# Side-chain chemistry at a nanobody interface with BamC

A protein surface rich in charged and amide side chains is well solvated, and a binder must replace the water it displaces with suitable polar partners or close nonpolar packing. The outer membrane protein assembly factor BamC of *Kangiella koreensis* posed this problem for a nanobody. All structures and binding effects described here were computed rather than measured.

Target sequence: CSWFSAKDGTEDIDDRYMKSQQDLELQVPPNVKQIEVQDRYRVPEGVIITNRNAKGKALSLDPPQLLLVGGDGVREDSEQSHPTVWVRHQDTPFMNYVSRFMMQKNIPVISSTEKQISSDWISDEDEDIFSQYIGSYNLDGQRHKVTLEIIGQNANEVAVQARNTQSQRLVDDKWVTMNTSKTVASQFLNAFLGFYDTERTKEARERILEEGTINVSLGTNSQGQIALIAERDLIAIWEHLPSVLEDLNLSVSDRDQSAGIYYFNVKEPETGFWAWLWGNDETNAKVDMEPGDYQIHLAATTYGVSMTFKDEEGNLLDSNLVTKIYPEFAASFKSRGK

Starting nanobody: QVQLVESGGGLVQAGGSLRLSCAASGFTFSSYAMAWFRRAPGKEREFVAAISYSGRTTFYTDSVKGRFTISRDHAKNTVSLQMNSLRPEDTAVYYCAADYEGYYLSRPSEYDYWGQGTRVTVSA

Co-folded model of the target and the binder:
Amino acid sequence: CSWFSAKDGTEDIDDRYMKSQQDLELQVPPNVKQIEVQDRYRVPEGVIITNRNAKGKALSLDPPQLLLVGGDGVREDSEQSHPTVWVRHQDTPFMNYVSRFMMQKNIPVISSTEKQISSDWISDEDEDIFSQYIGSYNLDGQRHKVTLEIIGQNANEVAVQARNTQSQRLVDDKWVTMNTSKTVASQFLNAFLGFYDTERTKEARERILEEGTINVSLGTNSQGQIALIAERDLIAIWEHLPSVLEDLNLSVSDRDQSAGIYYFNVKEPETGFWAWLWGNDETNAKVDMEPGDYQIHLAATTYGVSMTFKDEEGNLLDSNLVTKIYPEFAASFKSRGK
Amino acid sequence: QVQLVESGGGLVQAGGSLRLSCAASGFTFSSYAMAWFRRAPGKEREFVAAISYSGRTTFYTDSVKGRFTISRDHAKNTVSLQMNSLRPEDTAVYYCAADYEGYYLSRPSEYDYWGQGTRVTVSA
């Protein structure tokens, strides 16, 4: 179980997000840059966009239009005039998370609707951790009002925008209006995103622990390669995989638990007397794969287990092939999980 | 050792008002968020209202917004729920709950301490 909580997945922030990343990085004030993202960091790096440390070279990547939200679930919307991100979400009303964030951080609320929550004044005078979440931006003698709003939604994503709506500074014991700031809004949005990721991680972990069936989807592993993603712990998937392979008339030829690898064989279709007698479909592989030897590499991820398919030599299988075999694997896994 | 004791429940006609109170002891009251949940006959507990440890932040389920008010008194270690314009569907056992981390959570498992409940019946 420790693997699930500790897997850092090496969510290297790569340059393929250059447009989005630039906006977010620019929203961090130069005087408070980067330091806060690295302290006590519990949030997967994919959620905190400013933590896209320039690994440059890790950028030999998938095309920009690939859905980067699959594993990490967050992408910037640089077309908006205020800091905005699209966040993967599809079940619980999203505003429940905003409300919990405001409550847990003791942020004063002056209005709340199904799409918007607005704070009252947040200042460095509050002991309630305000400075911890906006604190890498120097707020001495300042107070701000911030709004979080859902400005868009599709089947799998919600667009969340932060606006700094009012700002004041303390001059000679009097509050004087100052210009609002995209930086303050970005820091607030980042604080919320960190909270959201922590809550989603807890929820994913609970789902893994209590799920009776094994749900599998197409996705990518931590290296960006096409993989099947199971929302269960590594040990459970390891124990179920032989039965799944057997269901599909595939033979386990070897396994290496320390490396997380299963080796299996797809046999030649039978065409002789026995095929005539028993019917081809009863003994032949139930997936459309060329006969031969293959590998499945299992790795724990923040949200479950990735299963990466490779040929006998260890080369990745074509994404079209993985997509083609996915339905049969998913169906067999779904019948497990007792 | 830890106790949350609700009071103030009873029978009231629709449109009437009640004020529930929850007295807390055995823990540092000012460090805990407080909430009210309710359970109607045959239903699961549902969230009603929550208030942060300082009292600055409150949240309400949609069905009670504008009618119910949660408040807390640190000097008396109490949290209160003022319920106005009561309706028959507000009939339930009301529970007080406390949680160091669990502000506005719809899952009762996130709360550390629970009271025994007080019954509110709203007649048509």

Residues were numbered sequentially along each chain, not by an antibody scheme. Each step introduced mutations into the working design, the best nanobody up to that point. The starting design had no reliably modelled binding position.

## CDR3 and the surrounding loops

In step 1, the binder bearing Tyr103→Ser and Leu105→Glu was predicted to perform as poorly as the starting design. Two large CDR3 side chains became more polar, but the binding position remained undefined.

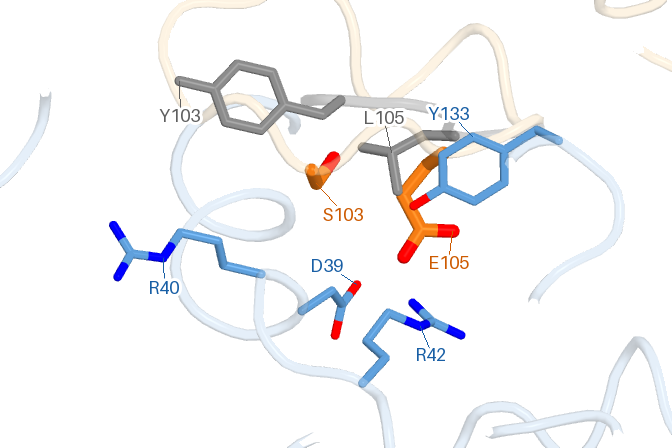
Tyr103→Ser and Leu105→Glu (old side chains gray, new orange) with target Asp39, Arg40, Arg42 and Tyr133 (blue). These views use one predicted model apiece and draw its polar contacts as dashes; the discussion ignores those that don't recur across predictions.

In step 2, Tyr100→Ser, Glu101→Thr and Leu105→Trp in CDR3 were computed to be binding-neutral. Removing a ring and a charge while adding an indole produced no dependable interface.

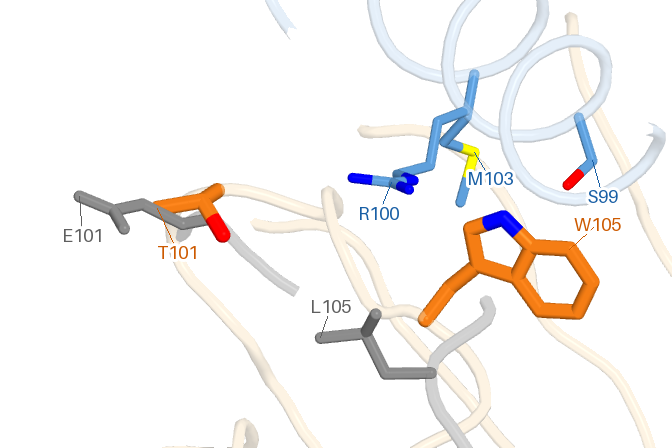
Leu105→Trp and Glu101→Thr with target Ser99, Arg100 and Met103.

Step 3 introduced Thr58→Lys in CDR2 and Asp62→Gln in the framework; predicted binding stayed equally poor. The more positive binder was no easier to place, and the starting design was retained.

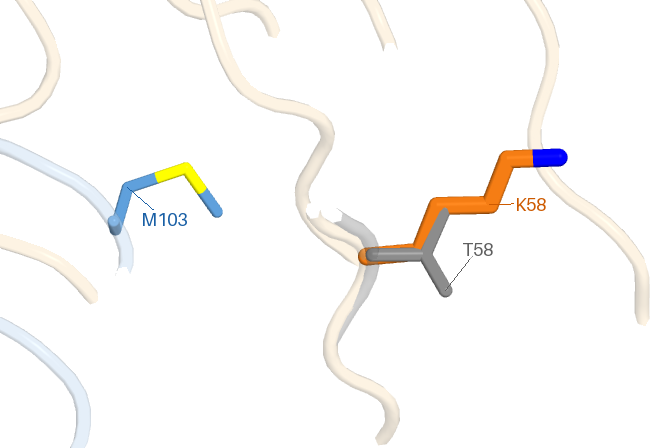
Thr58→Lys with target Met103.

Following Tyr53→Trp in CDR2 and Leu105→Phe in CDR3 in step 4, predicted affinity increased, and both were carried forward. Added aromatic surface may have aided packing, although the geometry remained too uncertain to confirm this.

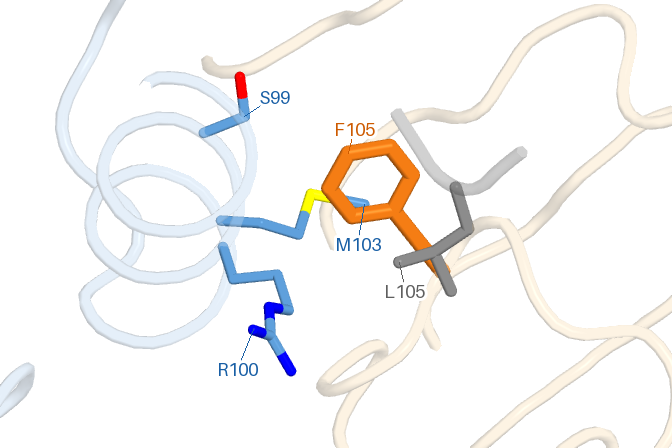
Leu105→Phe with target Ser99, Arg100 and Met103.

In step 5, the binder bearing Thr57→Phe, Tyr103→His and Tyr104→Asn was predicted to underperform the working design and was dropped. One CDR2 side chain grew and two in CDR3 shrank, but no trustworthy contacts explained the loss.

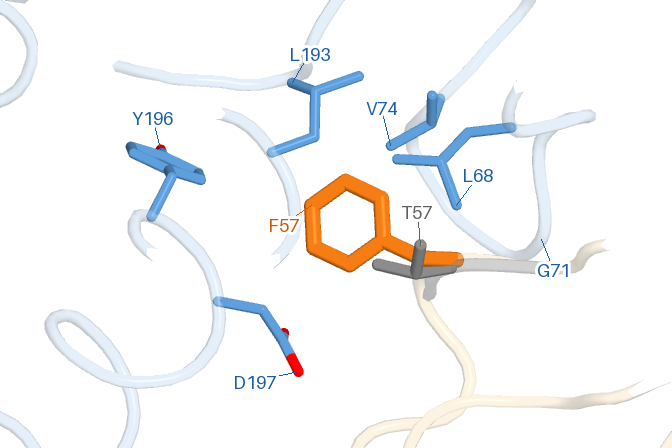
Thr57→Phe with target Leu68, Val74, Leu193 and Tyr196.

In step 6, the CDR1 mutations Thr28→Ile, Ser31→Asp and Ala33→Met were modelled as roughly neutral for binding. The extra bulk and charge left the orientation unresolved, and the mutations were not kept.

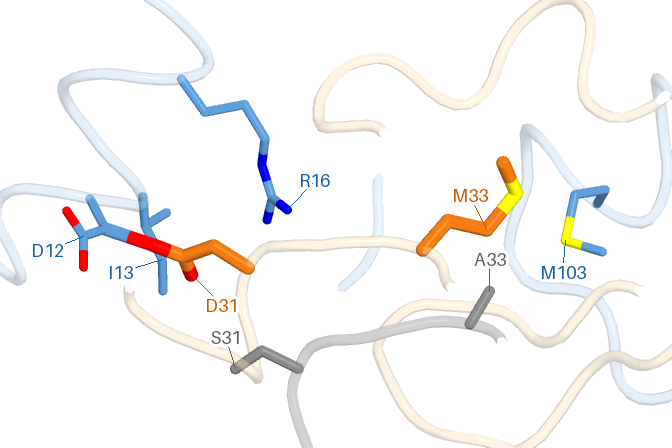
Ala33→Met and Ser31→Asp with target Asp12, Ile13, Arg16 and Met103.

Step 7 combined framework Thr61→Lys with CDR3 Tyr100→Thr and Ser106→Asp; predicted binding was probably diminished. Neither complex was defined well enough to suggest why, and the working design stood.

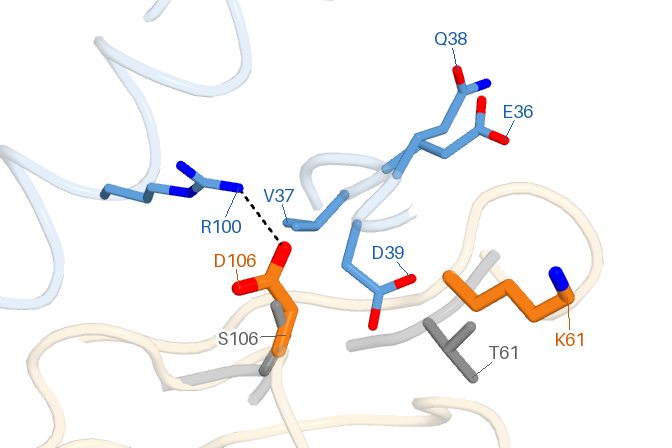
Ser106→Asp and Thr61→Lys with target Glu36, Gln38, Asp39 and Arg100.

After Tyr100→Ser, Glu101→Thr and Ser106→Asp in step 8, computed affinity was approximately maintained. Relocating a negative charge within a less aromatic CDR3 did not settle the binder, and this set was also discarded.

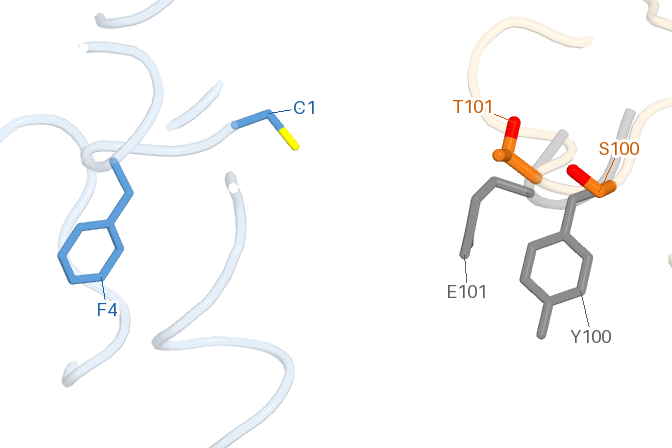
Glu101→Thr and Tyr100→Ser with target Cys1 and Phe4.

In step 9, the binder bearing Ser31→Asp, Ala33→Val and Tyr100→Ser was predicted to outperform the working design and replaced it. A defined binding position emerged, yet none of the new residues touched BamC consistently. An indirect effect on loop shape was possible, but no single mutation could be credited.

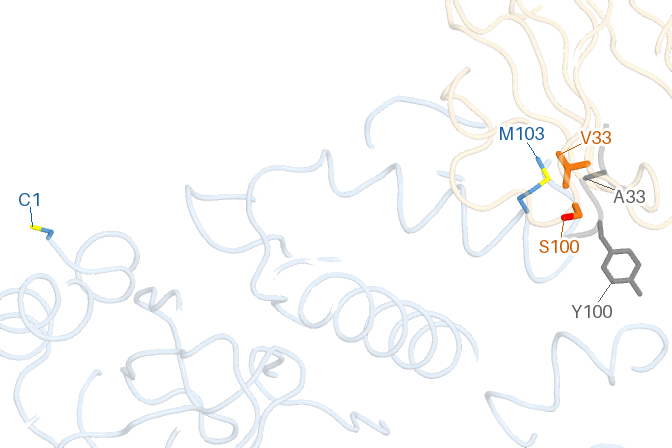
Tyr100→Ser and Ala33→Val with target Cys1 and Met103.

In step 10, Ser31→Asp was reversed (Asp31→Ser) alongside Glu101→Thr, and the pair was computed to be about neutral. Thr101 kept the backbone hydrogen bond that Glu101 had made to target Gln104, suggesting that this bond did not need the carboxylate. Thr101 also rested against target Lys33, and Ser31 grazed target Pro30, but the pair was not adopted.

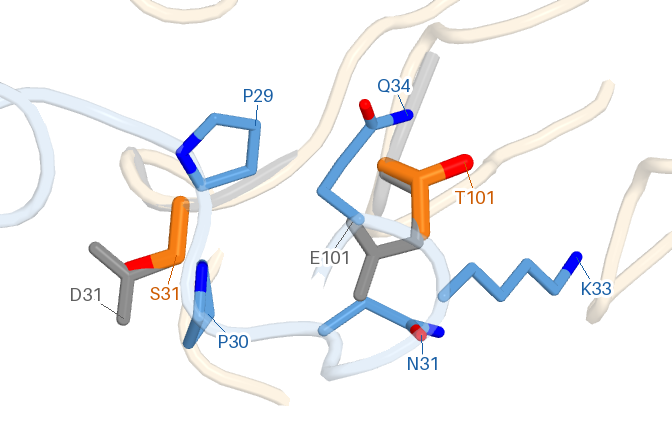
Glu101→Thr and Asp31→Ser with target Pro29, Pro30, Asn31, Lys33 and Gln34.

## The CDR2 face

Step 11 introduced Asp31→Ser, Ser54→Arg and Glu101→Thr; predicted binding was slightly diminished, and the set was rejected. Binder Ser54 had hydrogen-bonded to target Asn106, whereas the mutant could not be placed reliably. Since only Ser54→Arg distinguished this variant from that of step 10, a long cation apparently suited the position less than a compact hydroxyl.

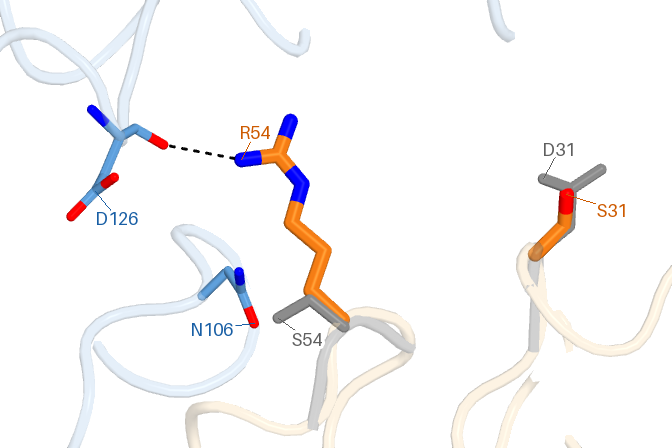
Ser54→Arg and Asp31→Ser with target Asn106 and Asp126.

Following Arg56→Asn, Thr57→Met and Phe59→Ser in step 12, predicted affinity decreased sharply, and none was kept. In the working design, Arg56 formed a salt bridge with target Asp126 and lay against Asn106 and Pro108. Binder Thr57 contacted target Met102, Met103 and Ile107 and hydrogen-bonded to the Ile107 backbone. Binder Phe59 covered target Ser99, Met102, Met103, Val109, Ser112 and Ile117.

The mutant lost its defined position. Asparagine could not supply the charge, methionine lacked the hydroxyl, and serine was too small to cover a largely hydrophobic patch. Each loss plausibly contributed, but their shares were not separable.

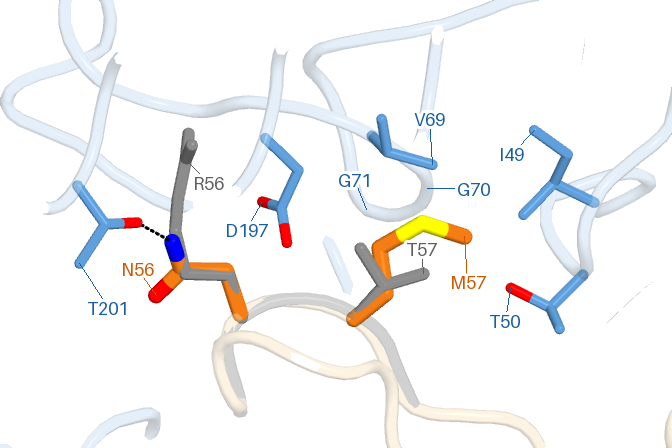
Thr57→Met and Arg56→Asn with target Ile49, Thr50, Val69, Asp197 and Thr201.

In step 13, the binder bearing Asp31→Ser, Trp53→Tyr and Glu101→Thr was predicted to slightly underperform the working design, which was retained. Trp53 had leaned on target Gln104, whereas Tyr53 met Asn106, and binder Thr101 only brushed Gln104. Hydrogen bonds from binder Lys65 to the target Ser112 backbone and from binder Tyr104 to target Arg100 disappeared. Comparison with step 10 implicated Trp53→Tyr, perhaps because the broader indole seated better against Gln104.

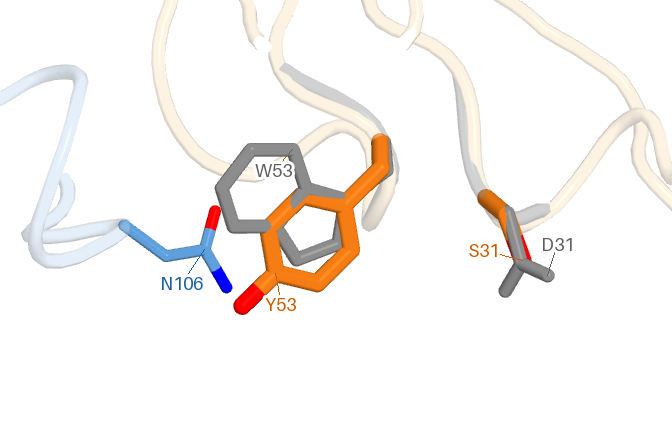
Trp53→Tyr and Asp31→Ser with target Asn106.

## CDR3 and the target helices

In step 14, Val33→Ile, Glu101→Thr, Ser106→Asp, Arg107→Thr and Glu110→Arg were together predicted to favor binding, and all were carried forward. Binder Glu110 had lacked a steady partner, whereas Arg110 formed a salt bridge with Glu206 on a target helix. Binder Ile33 gained a marginal contact with target Met103, and Thr101 only brushed target Gln104 in place of the earlier hydrogen bond. Binder positions 106 and 107 still made no lasting contact.

The nanobody also shifted: its Tyr104 exchanged target Arg100 for Glu199 as a hydrogen-bond partner, and its Thr57 left target Met102. The charge reversal at position 110 offered a reasonable explanation for the gain, but it was never tested alone.

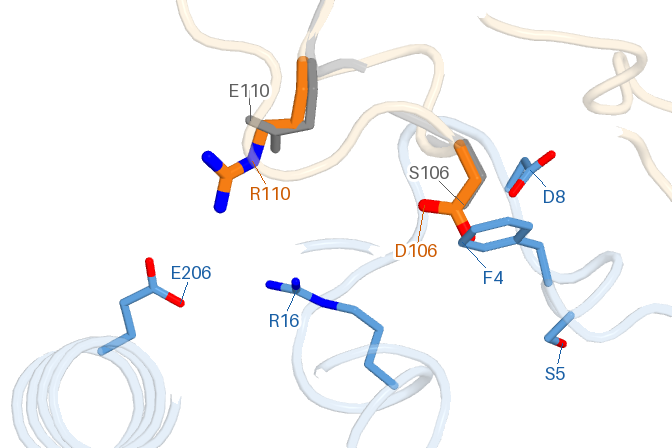
Ser106→Asp and Glu110→Arg with target Phe4, Ser5, Asp8, Arg16 and Glu206.

## The interface as a whole

The design from step 14 was the best overall. It was predicted to bind far better than the starting nanobody, although its modelled interface remained weak.

Final nanobody: QVQLVESGGGLVQAGGSLRLSCAASGFTFSDYIMAWFRRAPGKEREFVAAISWSGRTTFYTDSVKGRFTISRDHAKNTVSLQMNSLRPEDTAVYYCAADSTGYYFDTPSRYDYWGQGTRVTVSA

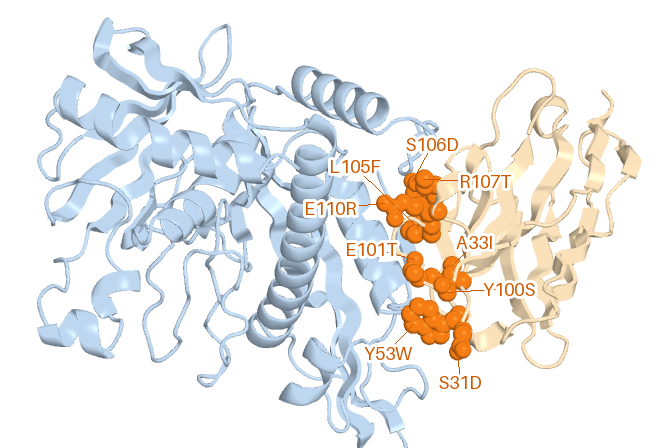
The final complex, with BamC pale blue, the nanobody pale orange and side chains that differ from the start as orange spheres.

The predictions favored aromatic packing bordered by polar contacts. Binder Phe59 covered the hydrophobic patch around target Met102, Met103, Val109 and Ile117, while binder Phe105 lay against target Ser99, Arg100 and Met103. Binder Trp53 and Tyr103 met target Gln104, and binder Tyr104 rested on target Arg100 while hydrogen-bonding to Glu199.

Around these rings, the favored design placed small hydroxyl residues at binder positions 52 and 54 for target Asn106, and at 57 for the target Ile107 backbone. Its arginines at 56 and 110 paired with target Asp126 and Glu206, and its Lys65 reached the target Ser112 backbone. Binder Asp62 remained near target Glu114, a possible source of repulsion. The predictions argued against arginine at 54, a return to tyrosine at 53, and the combination of Phe57, His103 and Asn104. Most strongly, they favored keeping Arg56, Thr57 and Phe59 together.